Biochemist: This site on ArsD, the arsenical resistance operon repressor of Listeria grayi, mixes greasy side chains, glutamates and a strand's polar backbone. How can one minibinder satisfy all three?

The target is: MREIICYCLQDDPESEELEIFRETKKAIETEAFKRIMEKTPEMQLYIKTDSPEAFRKNRLVAQKLVDEGEAAFPLVFLDGAIYRSGKFIEMKELAALLNIGISIQREEE

The 74-residue starting binder is: SEEEEELSEEEKKAEEEARKKAEERLKELKEKLEEEGEEDKLYIYIFIYNYKDINGNLRVIIIDYVVPKPLKLQ

The predicted pose of the binder on its target:
Amino acid sequence: MREIICYCLQDDPESEELEIFRETKKAIETEAFKRIMEKTPEMQLYIKTDSPEAFRKNRLVAQKLVDEGEAAFPLVFLDGAIYRSGKFIEMKELAALLNIGISIQREEE
Amino acid sequence: SEEEEELSEEEKKAEEEARKKAEERLKELKEKLEEEGEEDKLYIYIFIYNYKDINGNLRVIIIDYVVPKPLKLQ
Repeated sequence: MREIICYCLQDDPESEELEIFRETKKAIETEAFKRIMEKTPEMQLYIKTDSPEAFRKNRLVAQKLVDEGEAAFPLVFLDGAIYRSGKFIEMKELAALLNIGISIQREEE
Repeated sequence: SEEEEELSEEEKKAEEEARKKAEERLKELKEKLEEEGEEDKLYIYIFIYNYKDINGNLRVIIIDYVVPKPLKLQ
């Protein structure tokens, strides 16, 4: 089972990458999707201002903050190991890791 | 059993456009699988979700997933 856990120092409402992560998480957690995918992956996002205890409980996260400060974040874990530091996960990358296709369509006003 | 919610005209239009794109994506996947001789061995599932972004603009996320078909004995 695949596990993707992300740590961000603050929320960014303008971030497409955060939006896509959140909406993908909602989609794969529906009962309709769970019935089709045999091993549903786990996705989690921690924002430090909302969940400071999550940053303290993970020693690798706490150490990154001490050693590199804000530059280490966003910090992305894949299956319990650091996958990316300093940049969030992109849509195509997320899709590949989850073995799904992801597309966003918007209507401009 | 799903609850049906009434969609605004804007949401209906966006959903129809996303459905057309999803149908085109499905056609492309089927053609690729047919060229490889695998179309009859796979299910392709497409999930379509409406949501509003931070600015209130309607967006659609489309998820596709390809799985093997179960064996059919008759």

Structural biologist: We can compare swaps against the running best. All structures and binding outcomes here are computed, not measured.

Biochemist: The first trial makes Glu23Arg and Tyr65Ile. Binder Glu23 has no lasting contact, while Tyr65 touches target Ile36 and Met37. Is predicted binding stronger or weaker?

Structural biologist: Neither; about equal, so we keep the starting design. Arg23 finds no partner, and Ile65 adds target Phe33 and Ile100 without evident benefit.

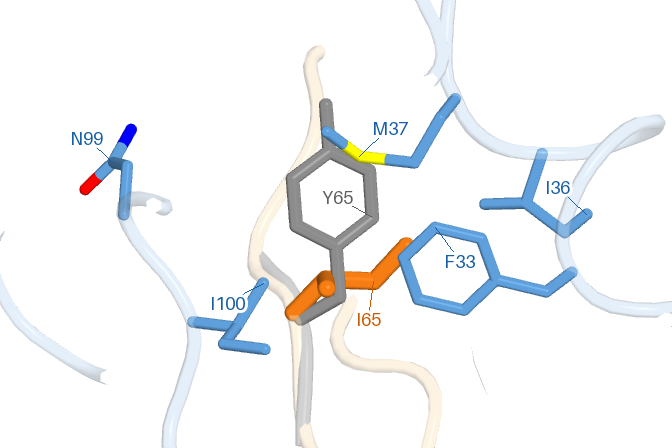
Tyr65Ile near target Phe33, Ile36, Met37 and Ile100, with the old side chain gray, the new orange and the target blue. Throughout, dashed lines are the polar contacts of just the one model drawn; some don't hold up in repeat predictions, and the text doesn't count them.

Biochemist: Binder Tyr49 hydrogen-bonds to target Thr30, Arg59 salt-bridges target Glu16 and Glu19, and Ile62 pairs backbones with target Ser103. Should Tyr49Leu, Arg59Asn and Ile62Gln leave binding intact?

Structural biologist: No, the prediction is far worse. No reliable pose emerges, perhaps because the hydroxyl and positive charge both disappear.

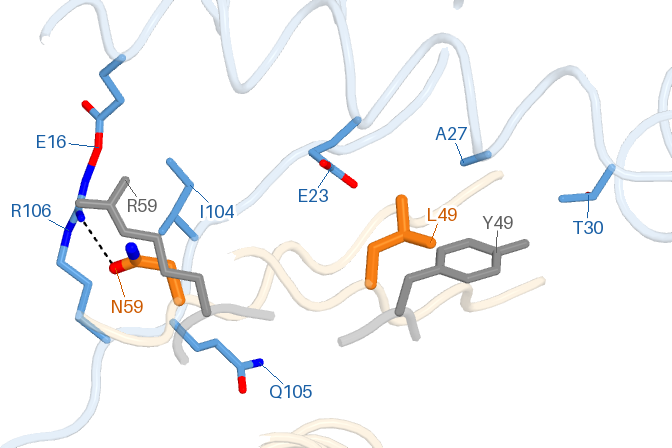
Arg59Asn and Tyr49Leu with target Glu16, Ala27 and Thr30.

Biochemist: Rank Ala18Val, Tyr49Arg and Ile63Gln against the running best. Ala18 grazes target Gln105, Tyr49 meets target Ala27 and Thr30, and Ile63 contacts target Phe33, Ile100 and Ile102.

Structural biologist: The running best is predicted to bind far more strongly. The variant's placement is uncertain; polar replacements may suit those largely nonpolar contacts poorly.

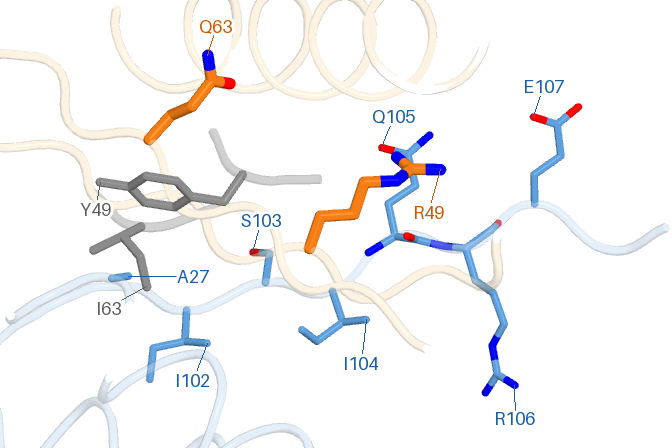
Ile63Gln and Tyr49Arg overlaid on the earlier pose, with target Ala27 and Ile102.

Biochemist: Val60 pairs backbones with target Gln105, and Tyr65 touches target Ile36 and Met37. Is Val60Ala with Tyr65Ile a gain-of-binding variant?

Structural biologist: No, it loses heavily in predicted binding and lacks a dependable pose. The contacts don't explain why.

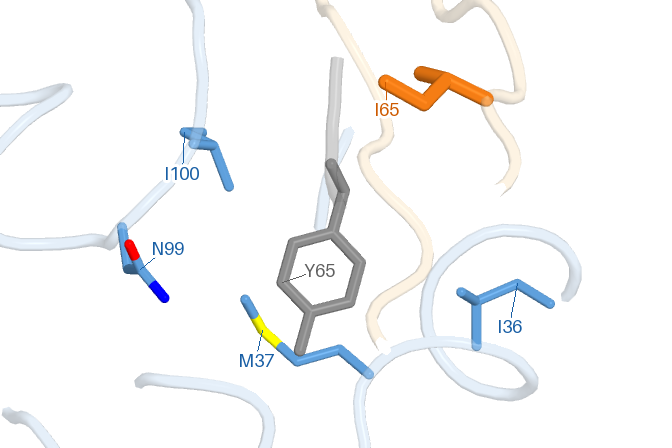
Tyr65Ile overlaid on the earlier pose, with target Ile36 and Met37.

Biochemist: How would binding shift with Tyr45Met, Phe47Leu and Ile62Leu? The two first-strand rings cover target Ala32, Phe33 and Ile36; Ile62 pairs with target Ser103.

Structural biologist: It is expected to weaken greatly. The pose is unresolved; flexible chains may cover that helix less well than rings.

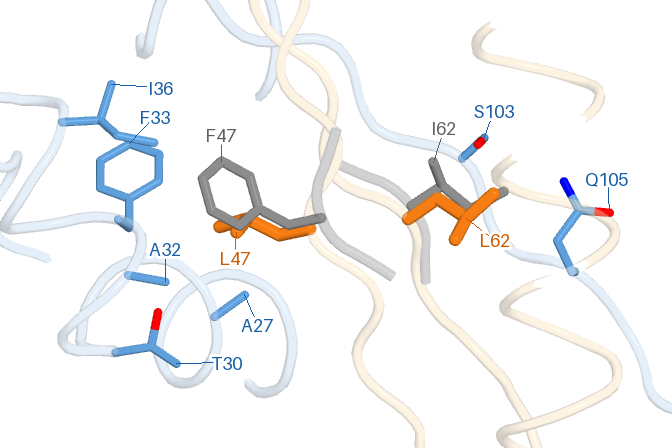
Phe47Leu and Ile62Leu with target Ala32, Phe33 and Ser103.

Biochemist: Binder Tyr51 and Arg59 both bond to target Glu19, and loop residue Ile54 touches target Pro13. With Tyr51Trp, Ile54Leu and Arg59Lys, stronger or weaker?

Structural biologist: Much weaker, as modelled, with no settled placement. Possibly the new hydrogen-bond donors fit that glutamate poorly.

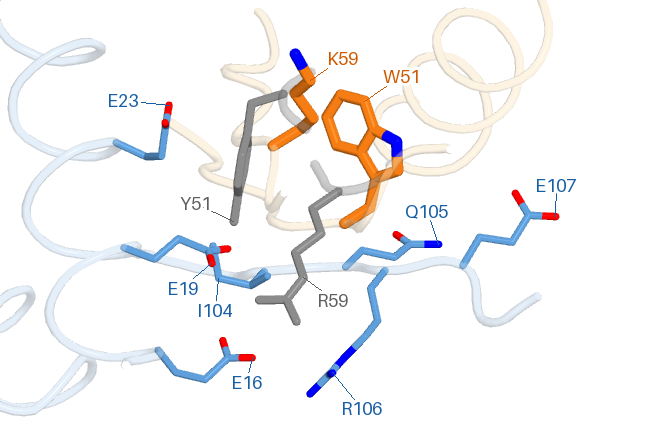
Arg59Lys and Tyr51Trp overlaid on the earlier pose, with target Glu16, Glu19 and Glu23.

Biochemist: Should Tyr51Val, Asn57Lys and Asp64Leu change binding? Tyr51 hydrogen-bonds to target Glu19, Asn57 has no regular partner, and Asp64 pairs backbones with target Gly101.

Structural biologist: Yes, much for the worse in the prediction. The pose is doubtful; losing tyrosine's ring and hydroxyl may contribute.

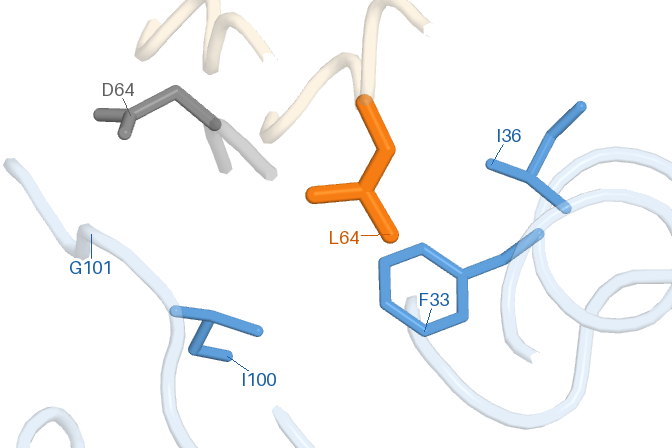
Asp64Leu overlaid on the earlier pose, with target Ile100 and Gly101.

Biochemist: Rank Arg59Lys, Ile62Thr and Asp64Leu against the running best. These second-strand positions hold the target's Glu16 and Glu19, Ser103, and Gly101, respectively.

Structural biologist: They look equivalent in predicted binding, so nothing is kept. The pose differs: Lys59 is unengaged, Thr62 hydrogen-bonds to target Glu23, and Leu64 meets target Ala27 and Phe33, perhaps compensating.

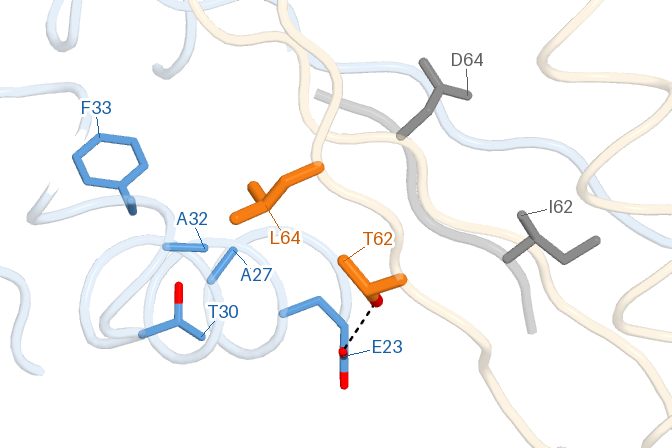
Asp64Leu and Ile62Thr with target Glu23, Ala27 and Phe33, the old binder overlaid on the new pose.

Biochemist: Binder Glu17, on the helix, lies near like-charged target Glu107; Ile62 pairs with target Ser103. Do Glu17Gln and Ile62Leu gain binding?

Structural biologist: No, the computed loss is large and the pose unreliable. Removing repulsion should help, so leucine's lower strand preference is one suspect.

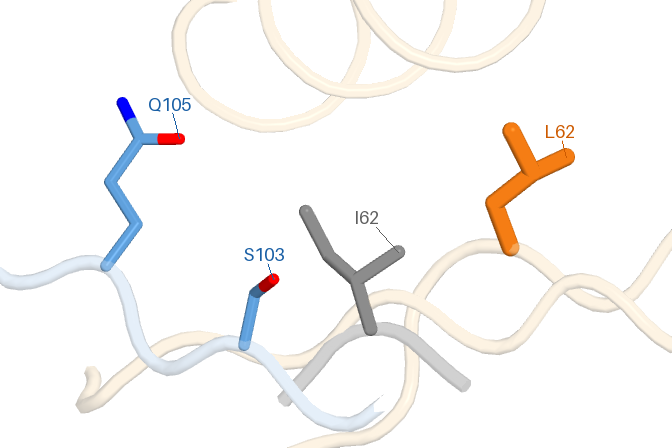
Ile62Leu overlaid on the earlier pose, with target Ser103 and Gln105.

Biochemist: How would binding shift with Glu17Thr, Arg59Lys and Ile62Met, which alter those same two positions and the salt-bridging arginine?

Structural biologist: It is predicted to weaken. With no trustworthy pose, the cause stays unclear.

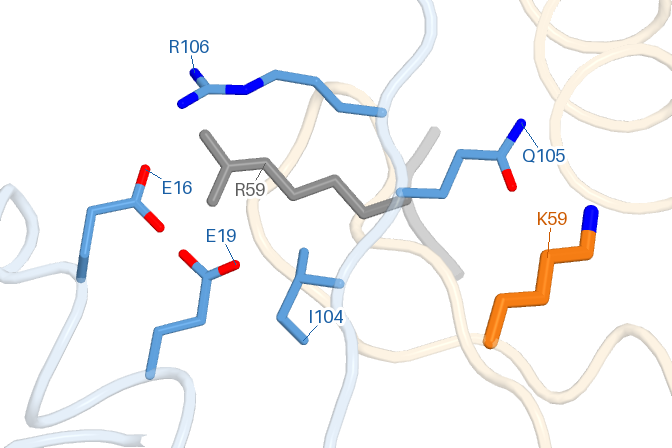
Arg59Lys overlaid on the earlier pose, with target Glu16 and Glu19.

Biochemist: Take Glu17Asp, Tyr49Leu and Tyr65Leu, at positions facing target Glu107, Thr30 and Met37, respectively. Stronger or weaker?

Structural biologist: Far weaker by prediction, and not reliably placed. Aspartate keeps the negative charge, while losing two rings may cost packing.

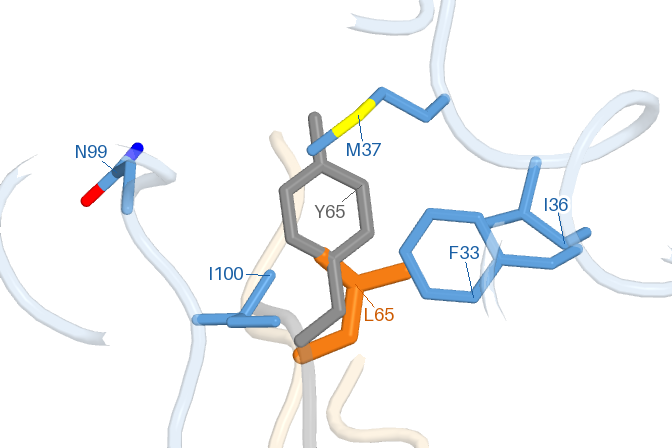
Tyr65Leu overlaid on the earlier pose, with target Ile36 and Met37.

Biochemist: Tyr51 bonds to target Glu19, while Ile61 and Ile63 both rest against target Ile102. Would Tyr51His, Ile61Val and Ile63Thr leave binding intact?

Structural biologist: No, modelled binding falls sharply. The pose is uncertain; three smaller side chains may underfill the interface.

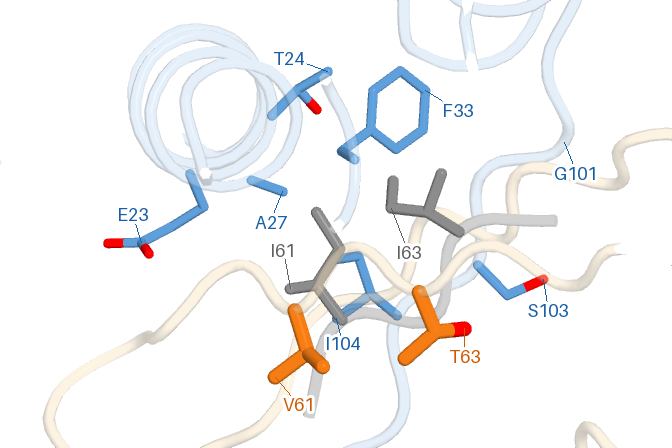
Ile63Thr and Ile61Val overlaid on the earlier pose, with target Glu23, Phe33 and Ile104.

Biochemist: Rank Glu17Lys, Lys21Arg and Tyr65Ile against the running best. Glu17 faces target Glu107, Lys21 brushes target Gln105, and Tyr65 touches target Ile36 and Met37.

Structural biologist: The variant is predicted to be stronger and becomes the running best. Lys17 and Arg21 lie against target Gln105. Ile65 adds target Ile100 and Phe33, though binder Ile63 loses the latter. Since Tyr65Ile brings no gain in earlier combinations, I suspect the helix swaps, particularly the relief of charge repulsion.

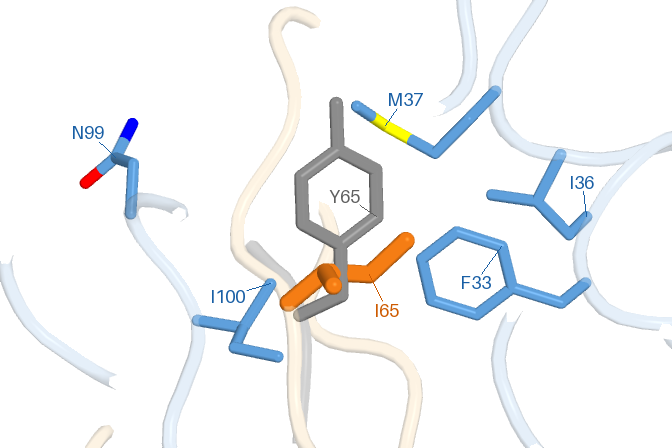
Tyr65Ile with target Phe33, Ile36, Met37 and Ile100.

Biochemist: Lys17 now meets target Gln105, Tyr45 covers target Ile36, and Leu58 skims target Arg106 and Glu107. Do Lys17Glu, Tyr45Asn and Leu58Ala gain binding?

Structural biologist: No, predicted binding drops steeply, leaving no credible pose. Restored repulsion and lost hydrophobic cover could both matter.

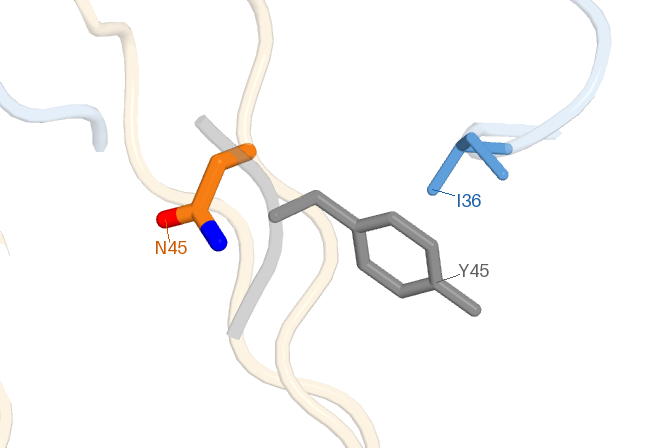
Tyr45Asn overlaid on the earlier pose, with target Ile36.

Biochemist: Val60 pairs with target Gln105; Ile61 touches target Glu23, Thr24, Ile102 and Ile104. How would Val60Ala with Ile61Leu shift binding?

Structural biologist: It is expected to strengthen greatly, and both swaps carry forward. Ala60 keeps the backbone bond, and Leu61 touches target Glu23 and Ile104. The contacts don't explain the gain: some packing disappears, and binder Asp53 approaches like-charged target Glu19. Val60Ala also features in an earlier loss, so context seems important.

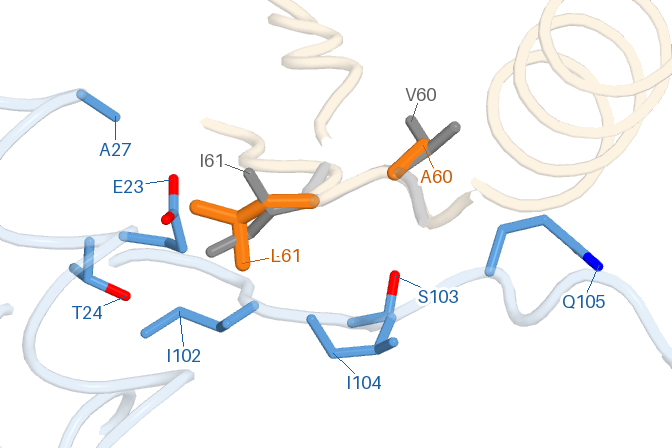
Ile61Leu and Val60Ala with target Glu23, Ile104 and Gln105.

Biochemist: Here Leu58 and Ile62 pair backbones with target Glu107 and Ser103, and Ile65 contacts target Phe33 and Met37. With Leu58Met, Ile62Tyr and Ile65Leu, stronger or weaker?

Structural biologist: Far weaker, as computed. Met58 loses the backbone bond, Tyr62 leans on target Gln105, and Leu65 trades target Phe33 for Ile36. The pose shifts and binder Lys17 and Arg21 lose contacts, perhaps because tyrosine crowds the helix away.

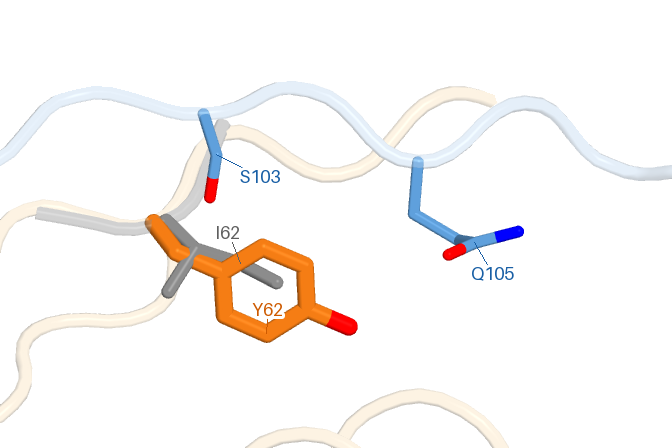
Ile62Tyr with target Ser103 and Gln105.

Biochemist: Should Ala14Phe, Tyr49Phe and Leu58Ser change binding? Binder Ala14 and Tyr49 currently lack stable contacts, while Leu58 pairs with target Glu107.

Structural biologist: Yes, for the better in the prediction, so all three are kept. Phe14 covers target Gln105 and Glu107, Phe49 meets target Ala27, and Ser58 keeps its pairing and adds a hydrogen bond to target Glu107. Binder Lys17 also reaches the backbone of target Glu109. Together they plausibly secure the target's tail, though no swap is isolated.

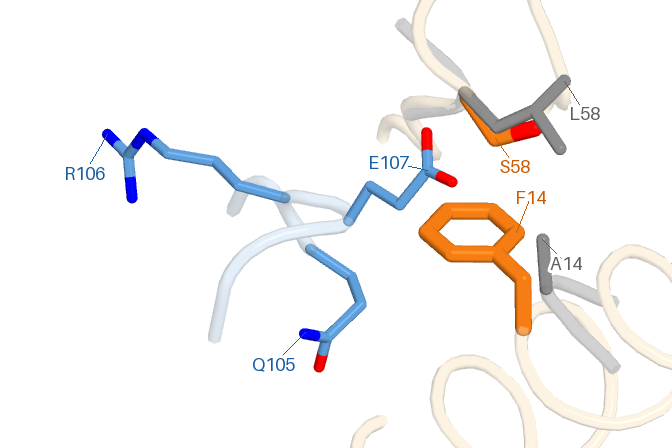
Leu58Ser and Ala14Phe with target Gln105, Arg106 and Glu107.

Biochemist: Rank Lys17Glu with Phe49Tyr against the running best. Lys17 hydrogen-bonds to the backbone of target Glu107 and Glu109; Phe49 touches target Ala27.

Structural biologist: The running best is predicted to bind more strongly, and stays. Tyr49 contacts target Glu23, Lys26 and Ala27, but Glu17 only grazes target Gln105, and binder Arg21 loses its salt bridge to target Glu109. Glutamate cannot donate lysine's hydrogen bonds and probably repels the acidic tail.

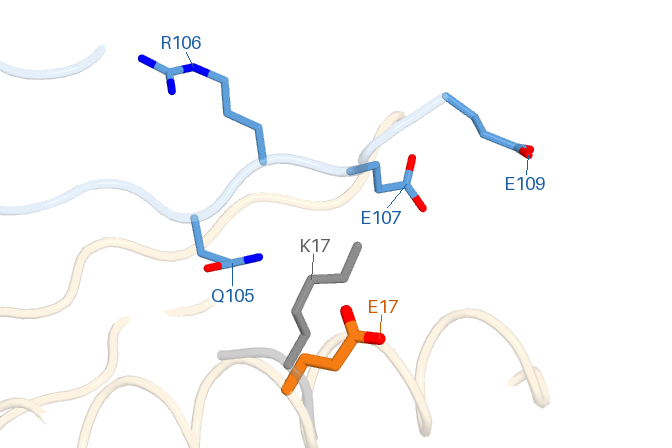
Lys17Glu with target Gln105, Glu107 and Glu109.

Biochemist: Which design is best overall?

Structural biologist: The one carrying Ala14Phe, Glu17Lys, Lys21Arg, Tyr49Phe, Leu58Ser, Val60Ala, Ile61Leu and Tyr65Ile. Its interface is confidently modelled, and its predicted binding is far better than the start's.

Its sequence is: SEEEEELSEEEKKFEEKARKRAEERLKELKEKLEEEGEEDKLYIYIFIFNYKDINGNSRALIIDIVVPKPLKLQ

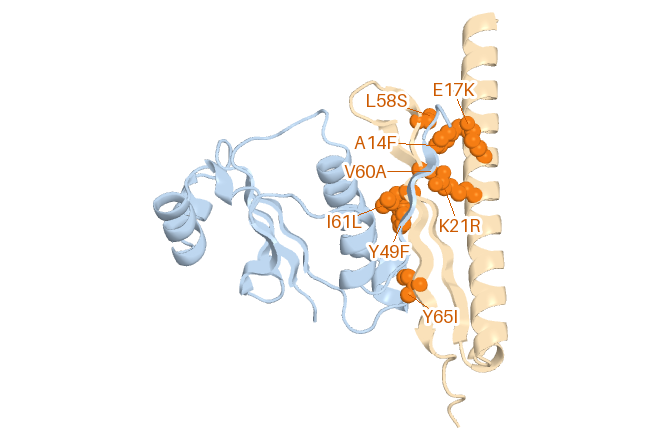
The final complex, target pale blue and binder pale orange, with side chains that differ from the start as orange spheres.

Biochemist: So what does this target want?

Structural biologist: The predictions favor a binder strand whose positions 58, 60, 62 and 64 pair with the target backbone from Glu107 to Gly101. They favor aromatics at binder 45, 47 and 49 and aliphatics at 61, 63 and 65 against the target's helices and nearby nonpolar surface. Binder Tyr51 and Arg59 answer target Glu19, with the arginine also reaching target Glu16, while binder Phe14, Lys17 and Arg21 offer the target's tail a ring and positive charges.

They disfavor acid at binder 17, loss of the first strand's rings, polar residues at 63, and most replacements of Ile62. Every trial combines swaps, so each preference remains an inference.